# Shaping a minibinder against QueH

The target is the epoxyqueuosine reductase QueH from Eubacteriales, possibly a single domain of it.

Target sequence: MSMLLHACCGPCAMYPVDFLLSEGVDLDLYWFNPNIHPLYEWNRRLENLQKAADHYNVTLVRDGGEGHIDCREDYWKSGDYLSEYKSRCEMCYDVRLDNVAKFAAENGYDSICTTLLVSPYQQHDTIARIAGDKASKYGVRFDYYDFRPGFRDGQNMARDIGLYRQKYCGCIFSLEESKFKDKILKSFED

The site of interest spans helices and loops. It mixes nonpolar target residues, such as P38, W76, I172 and F173, with charged ones, such as E176 and K181.

Starting 64-residue minibinder: QPPPEPGEFINAKTGERFSFSEMFDEAVRELNSEEFRALLAAVREALENGEPLSSIDVSEYMPF

Structure prediction before any mutation:
């Protein structure tokens, strides 16, 4: 019996994976984050999530065909339905959690969860509600965990193994809103 | 000129067409912070109003 654990980044995965493994949970990490721009950042976060997966000896799986471009385009095409959502973050949660639940059902996973539940800065109850709704929609179990108490430990673990620690949510709006924008833009250079 | 497909942008001056991801990757490369903020404000407004993103005239923001 296995869990498909959606992950938004390497640092966000550290505590949830560490905790779940200590509880005896059999899991794979899942990458589907079409919200992340630019391509350089999308690649950098994926590479660092792979480092986190390697550290814990867990499998990292992905959807999105050939890679990032196809899943990013699908995300923005679905964005033409934004009048159906209360906010862009709710749309972002909805798109990602639908995909993880669908993938889990199609590939024989018993349950889903998400590392989004580690962040004290995210809409925790909204994420949990959407994850539960999507799990029910596709006939898989949502295993709820409140990972927020381990947020700092996860960041420390990420630092200790040298993971890239992001400076914005990953969406282009959070990049535009960041007071660190110039530093972030410079970090996209070789 | 045909209307843009969902998720497509048109430069109104040249007729050139861009995917949404291509436009944002180019914006990161070509725009300063002020120009990029202006583009993102237009995108945010369209999303919040439920308007198609293809209605945004990228030639107002991009250097081409």

The structures and binding effects described here may be plausible, but all are computed, not measured. Each step makes substitutions in the parent sequence, the best design so far. The starting binder has no reliably predicted placement on the target.

## The two helices and their neighboring loops

Problem 1. What do F24H in helix 1, N32G in the connecting loop and S33R in helix 2 do?

Solution. The design ranks worse, so the parent sequence stays. Neither version docks convincingly, leaving no contacts to explain the difference.

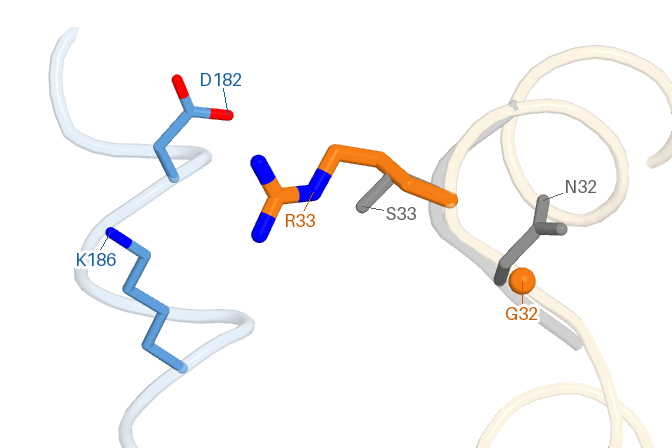
S33R and N32G near target D182 and K186, with the old binder overlaid on the new pose, old side chains gray, new ones orange and target residues blue. Throughout, dashed lines are the polar contacts of just the one model drawn; the text counts only contacts that most of the models share.

Problem 2. How does the binder fare with S21D in helix 1 and R37S in helix 2?

Solution. It comes out ahead in the prediction, and both substitutions are kept. A defined pose appears: D21 rests against target R72, while S37 hydrogen-bonds to target E176 and K181. Serine may fit where arginine cannot, though this step does not separate the two changes.

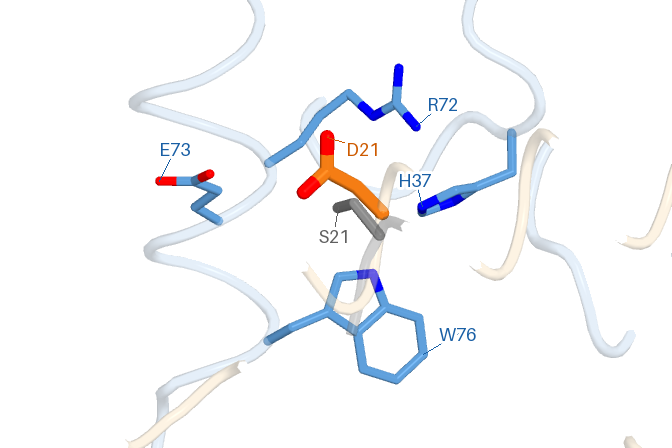
S21D with target H37, R72, E73 and W76.

Problem 3. What follows from L53F, in the loop after helix 2?

Solution. It is predicted to stabilize the complex and is carried forward. Both side chains lie against target W76, but an aromatic ring probably meets the flat indole better. Elsewhere, binder F20 gains target H37 and binder V28 gains target L185, while binder F24 leaves W76.

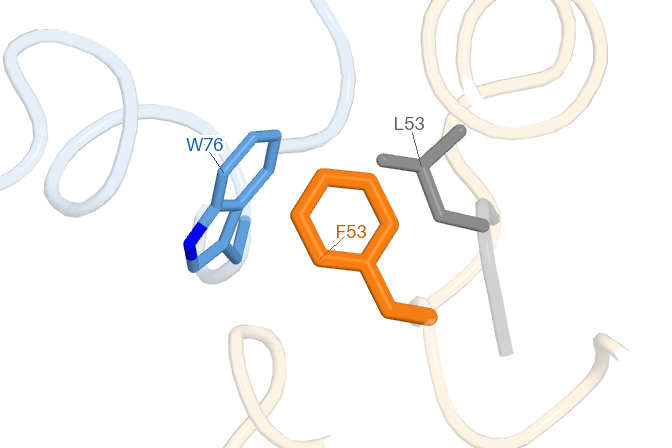
L53F beside target W76.

Problem 4. What about P6D in the opening loop, D25E in helix 1 and R44L in helix 2?

Solution. The modelled interaction gets weaker, and the set is dropped. E25 keeps the hydrogen bond to the target's L39 backbone and adds one to Y40, while position 6 stays peripheral. L44 still touches target F173 but lacks arginine's salt bridges to target E176 and E177, a plausible cost.

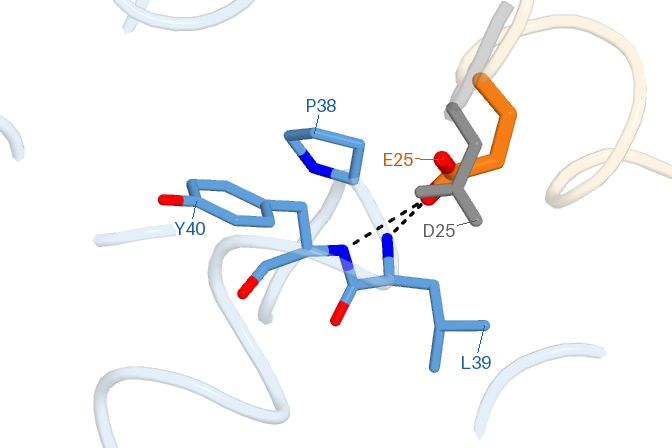
D25E with target P38, L39 and Y40.

Problem 5. How do F20V and F24Y in helix 1 combine with F36V in helix 2?

Solution. The design ranks far worse and loses its defined pose. In the parent sequence, all three phenylalanines contact target I172, and F36 also meets target L175, E176 and L185. Shrinking two and adding a hydroxyl to the third probably disrupts this largely nonpolar cluster.

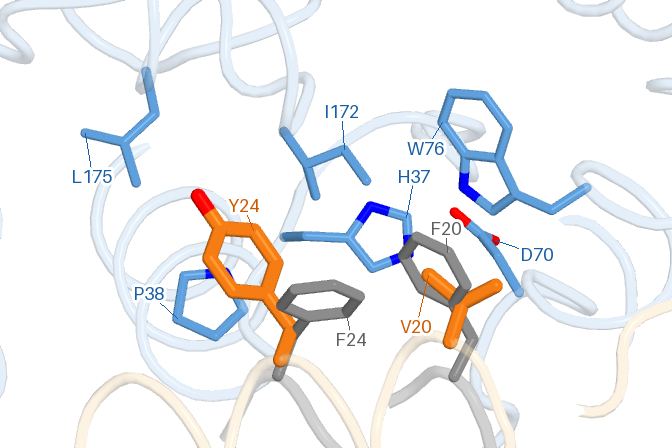
F20V and F24Y with target H37, P38, W76 and I172.

Problem 6. What happens when helix 1 takes F20W, D21Q and V28Y?

Solution. Predicted binding is far weaker, with no dependable placement. Previously, F20 and D21 both engage target H37, and V28 nestles among target P38, L185 and F188. The larger rings may crowd this face, but no single substitution is isolated.

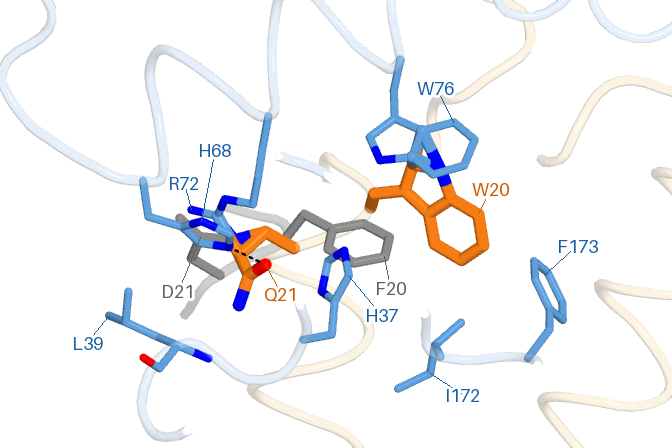
F20W and D21Q with target H37, L39, R72 and W76.

Problem 7. And when helix 2 takes S33Q, S37D and R44K?

Solution. The design falls far behind in the prediction and no longer docks clearly. In the parent sequence, S33 hydrogen-bonds to target K181 and D182, while S37 and R44 both engage target E176. Aspartate at 37 might repel that glutamate, though the other changes could also matter.

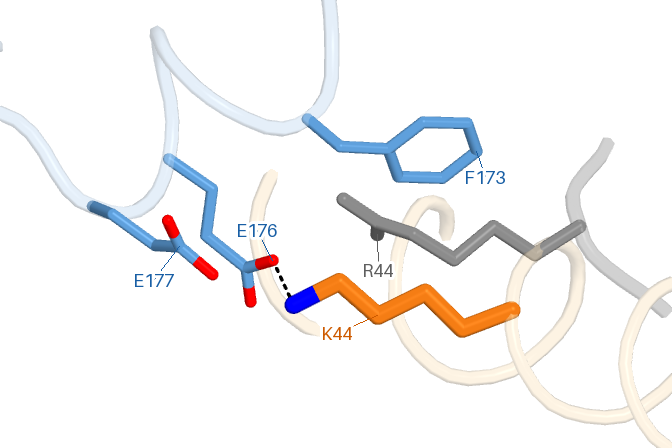
R44K with target F173, E176 and E177.

Problem 8. Where do V28A in helix 1 and the loop reversion F53L leave the design?

Solution. It ranks worse, so V28 and F53 remain. A28 no longer reaches target L185, L53 makes no lasting contact, and binder L47 loses target F173. Reduced nonpolar packing is the likely reason, consistent with step 3.

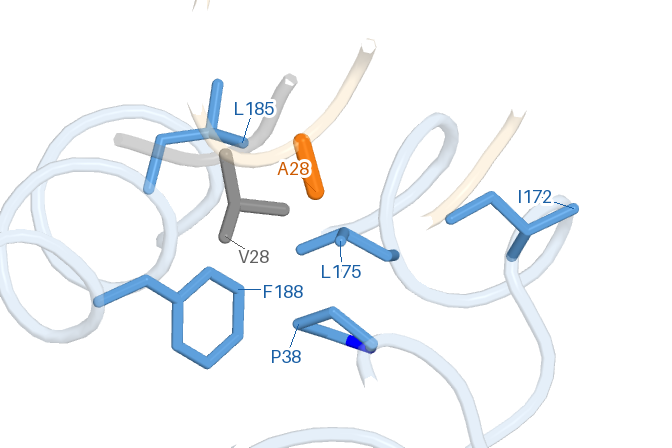
V28A with target P38, L185 and F188.

## Along the helical faces

Problem 9. What does S37K do alone in helix 2?

Solution. It is predicted to destabilize the complex greatly, and no reliable pose remains. Serine hydrogen-bonds to target E176 and K181. Lysine could in principle pair with the glutamate, but is probably too long and may repel K181, as may the original arginine.

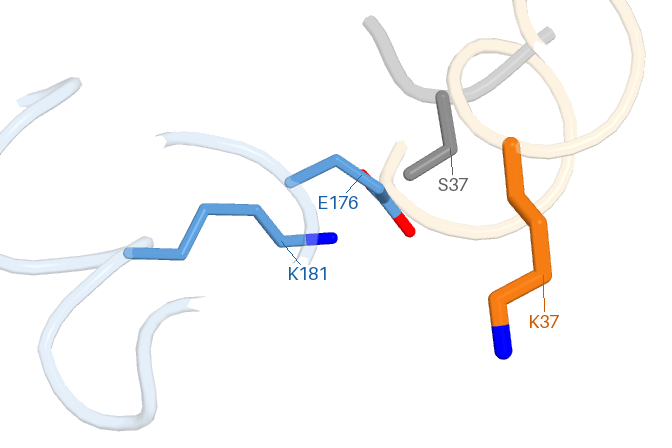
S37K with target E176 and K181.

Problem 10. How do F24M and R29K in helix 1 fare alongside L40I in helix 2?

Solution. The modelled interaction gets stronger, and all three join the parent sequence. M24 keeps target I172 and adds target H37, perhaps because methionine is flexible. K29 only grazes the target, and I40 retains leucine's contacts with target I172, F173 and E176. The credit cannot be divided.

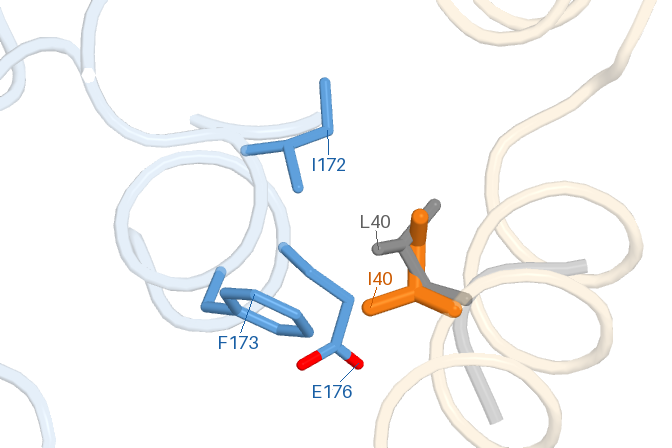
L40I with target I172, F173 and E176.

Problem 11. What comes of F20L in helix 1 with G50N in the loop after helix 2?

Solution. The pair is predicted to bind more weakly. L20 still meets target H37 and W76, but binder F36 loses target I172, and N50 merely brushes target G79. Either the missing ring or the loss of glycine's flexibility could be responsible.

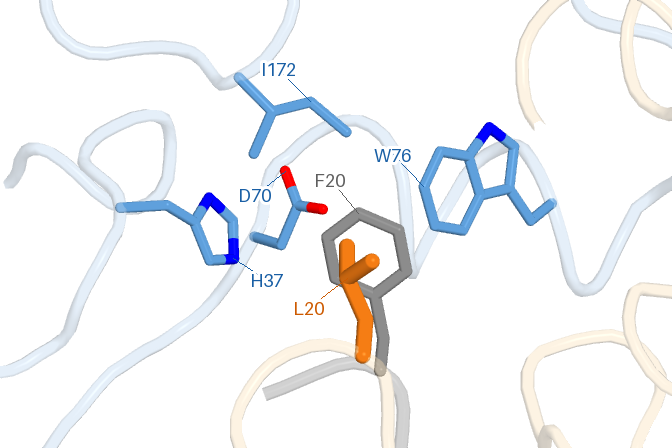
F20L with target H37, D70, W76 and I172.

Problem 12. What is the effect of I40R in helix 2?

Solution. The design ranks far worse, and its placement becomes uncertain. Isoleucine sits against target I172, F173 and E176. Despite the nearby acid, burying a long, charged side chain against the nonpolar pair is probably costly.

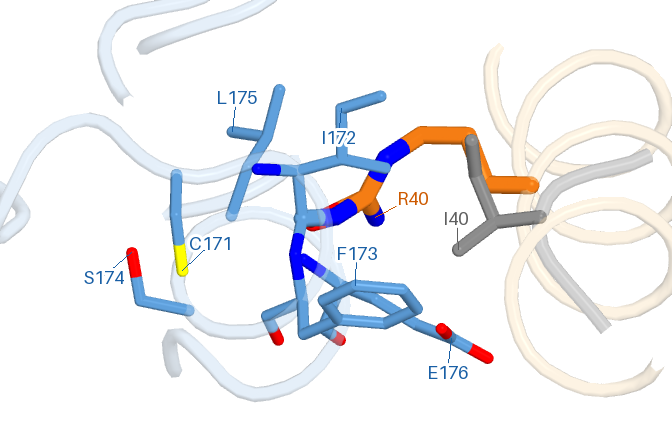
I40R with target I172, F173, L175 and E176.

## Around helix 1 and across to helix 2

Problem 13. Does S19T, just before helix 1, change the prediction?

Solution. The ranking is essentially unchanged, so the parent sequence stays. Both small hydroxyl side chains touch target E73. A new contact between binder P6 and target G79 brings no evident benefit.

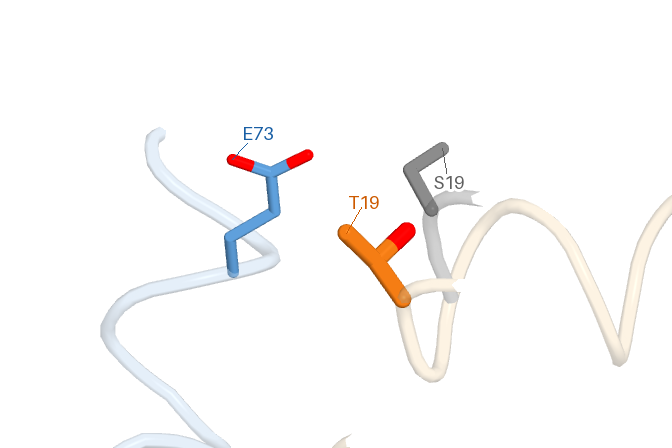
S19T beside target E73.

Problem 14. What results from D21E and D25V in helix 1 plus S37H in helix 2?

Solution. The design comes out behind in the prediction. E21 preserves the hydrogen bond to target H37 and the salt bridge to target R72, and adds a bond to the target's L39 backbone. However, V25 cannot make aspartate's bond to that backbone, and the binder's new histidine loses serine's bonds to target E176 and K181. The pose also shifts, moving binder V28 from target P38 and F188 toward I172, L175 and E176, which makes blame hard to assign.

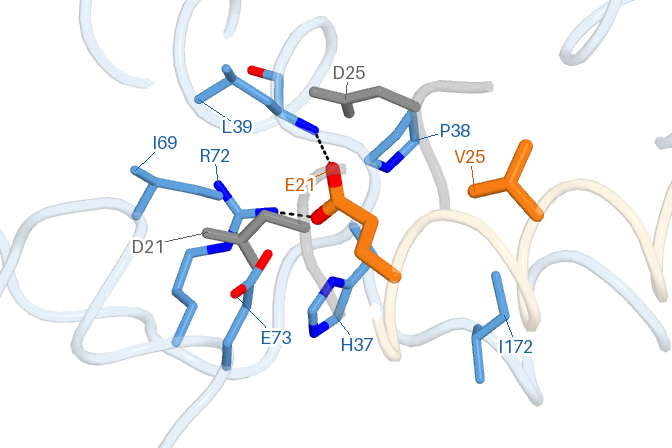
D21E and D25V with target H37, P38, L39 and R72.

Problem 15. How does S19T do when joined by D21Q and E30R in helix 1?

Solution. This binder is predicted to bind more tightly and becomes the parent sequence. Q21 rests on target L39, giving up aspartate's polar links to target H37 and R72. Neither T19 nor R30 holds a persistent contact, so the contacts do not readily explain the gain.

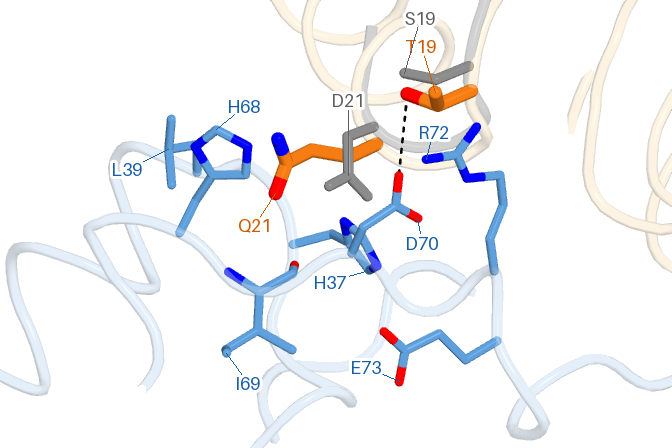
D21Q and S19T with target H37, L39, R72 and E73.

Problem 16. What does V28Y do by itself in helix 1?

Solution. The modelled interaction gets much weaker. Tyrosine keeps target P38 and F188 but loses L185. Binder S33 also loses its hydrogen bond to target K181, although binder L47 gains target S78. The ring seems too large for valine's niche, which may also have mattered in step 6.

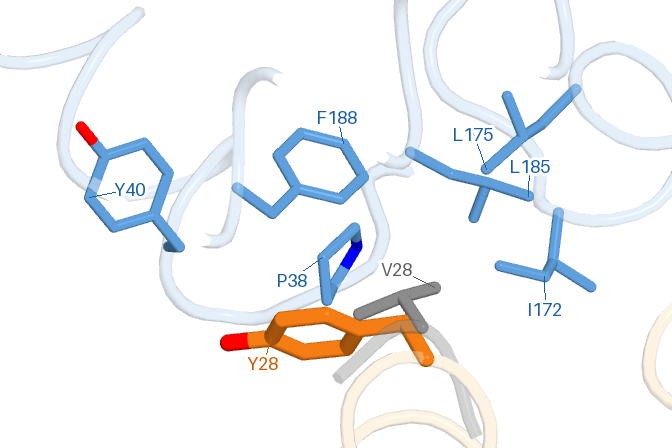
V28Y with target P38, L185 and F188.

Problem 17. What about two tyrosines, T19Y in the loop and L47Y in helix 2?

Solution. The design ranks worse. Position 19 still has no stable partner, while Y47 keeps target W76 and Y81 but loses target F173. Leucine may fit better among these three rings.

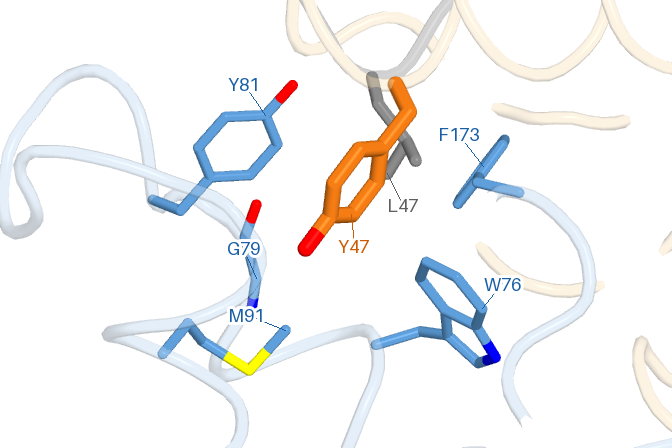
L47Y with target W76, Y81 and F173.

Problem 18. How do F20Y and D25T in helix 1 work with F36W in helix 2?

Solution. They are predicted to destabilize the complex severely, leaving no trustworthy pose. In the parent sequence, F20 lies against target H37 and W76, D25 bonds to the target's L39 backbone, and F36 sits among target I172, L175, E176 and L185. Crowding or a lost hydrogen bond could each contribute.

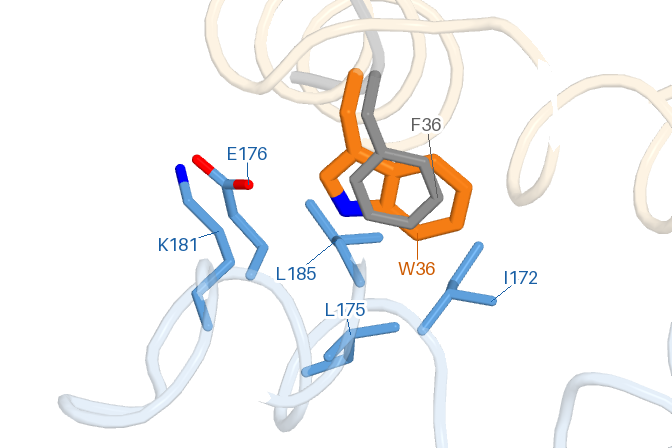
F36W with target I172, L175, E176 and L185.

## What this target wants from a binder

The best design comes from step 15. It ranks far better than the start, has a confidently predicted interface, and carries S19T, S21Q, F24M, R29K, E30R, R37S, L40I and L53F.

Final sequence: QPPPEPGEFINAKTGERFTFQEMMDEAVKRLNSEEFSALIAAVREALENGEPFSSIDVSEYMPF

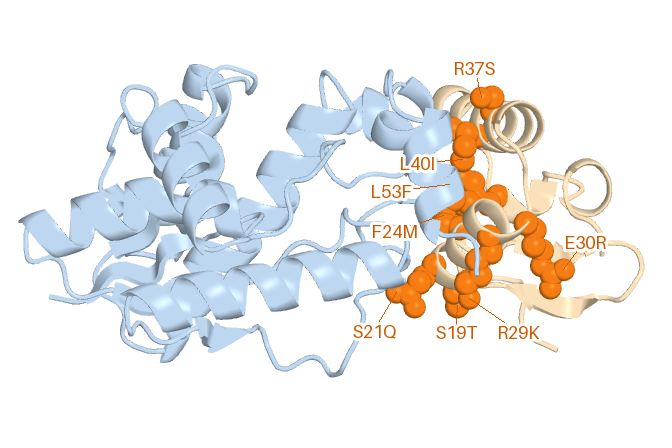
The final complex, with the target pale blue, the binder pale orange and side chains that differ from the start as orange spheres.

The predictions favor a closely fitted nonpolar face. On helix 1, F20 and M24 together cover target H37, W76 and I172, while compact V28 fits among target P38, L185 and F188. On helix 2, F36, I40, V43 and L47 cover the patch around target I172 and F173. In the following loop, aromatic F53 is preferred over leucine against target W76.

Around that face, the favored design has small hydrogen-bonding side chains: D25 for the target's L39 backbone, S33 for target K181 and D182, and S37 for target E176 and K181. Binder R44 supplies a positive charge for target E176 and E177.

The clearest things to avoid, each tested alone, are tyrosine at 28, lysine at 37 and arginine at 40. The predictions also lean against replacing F20, D25, S33, F36, R44 or L47, although that evidence comes only from combined substitutions.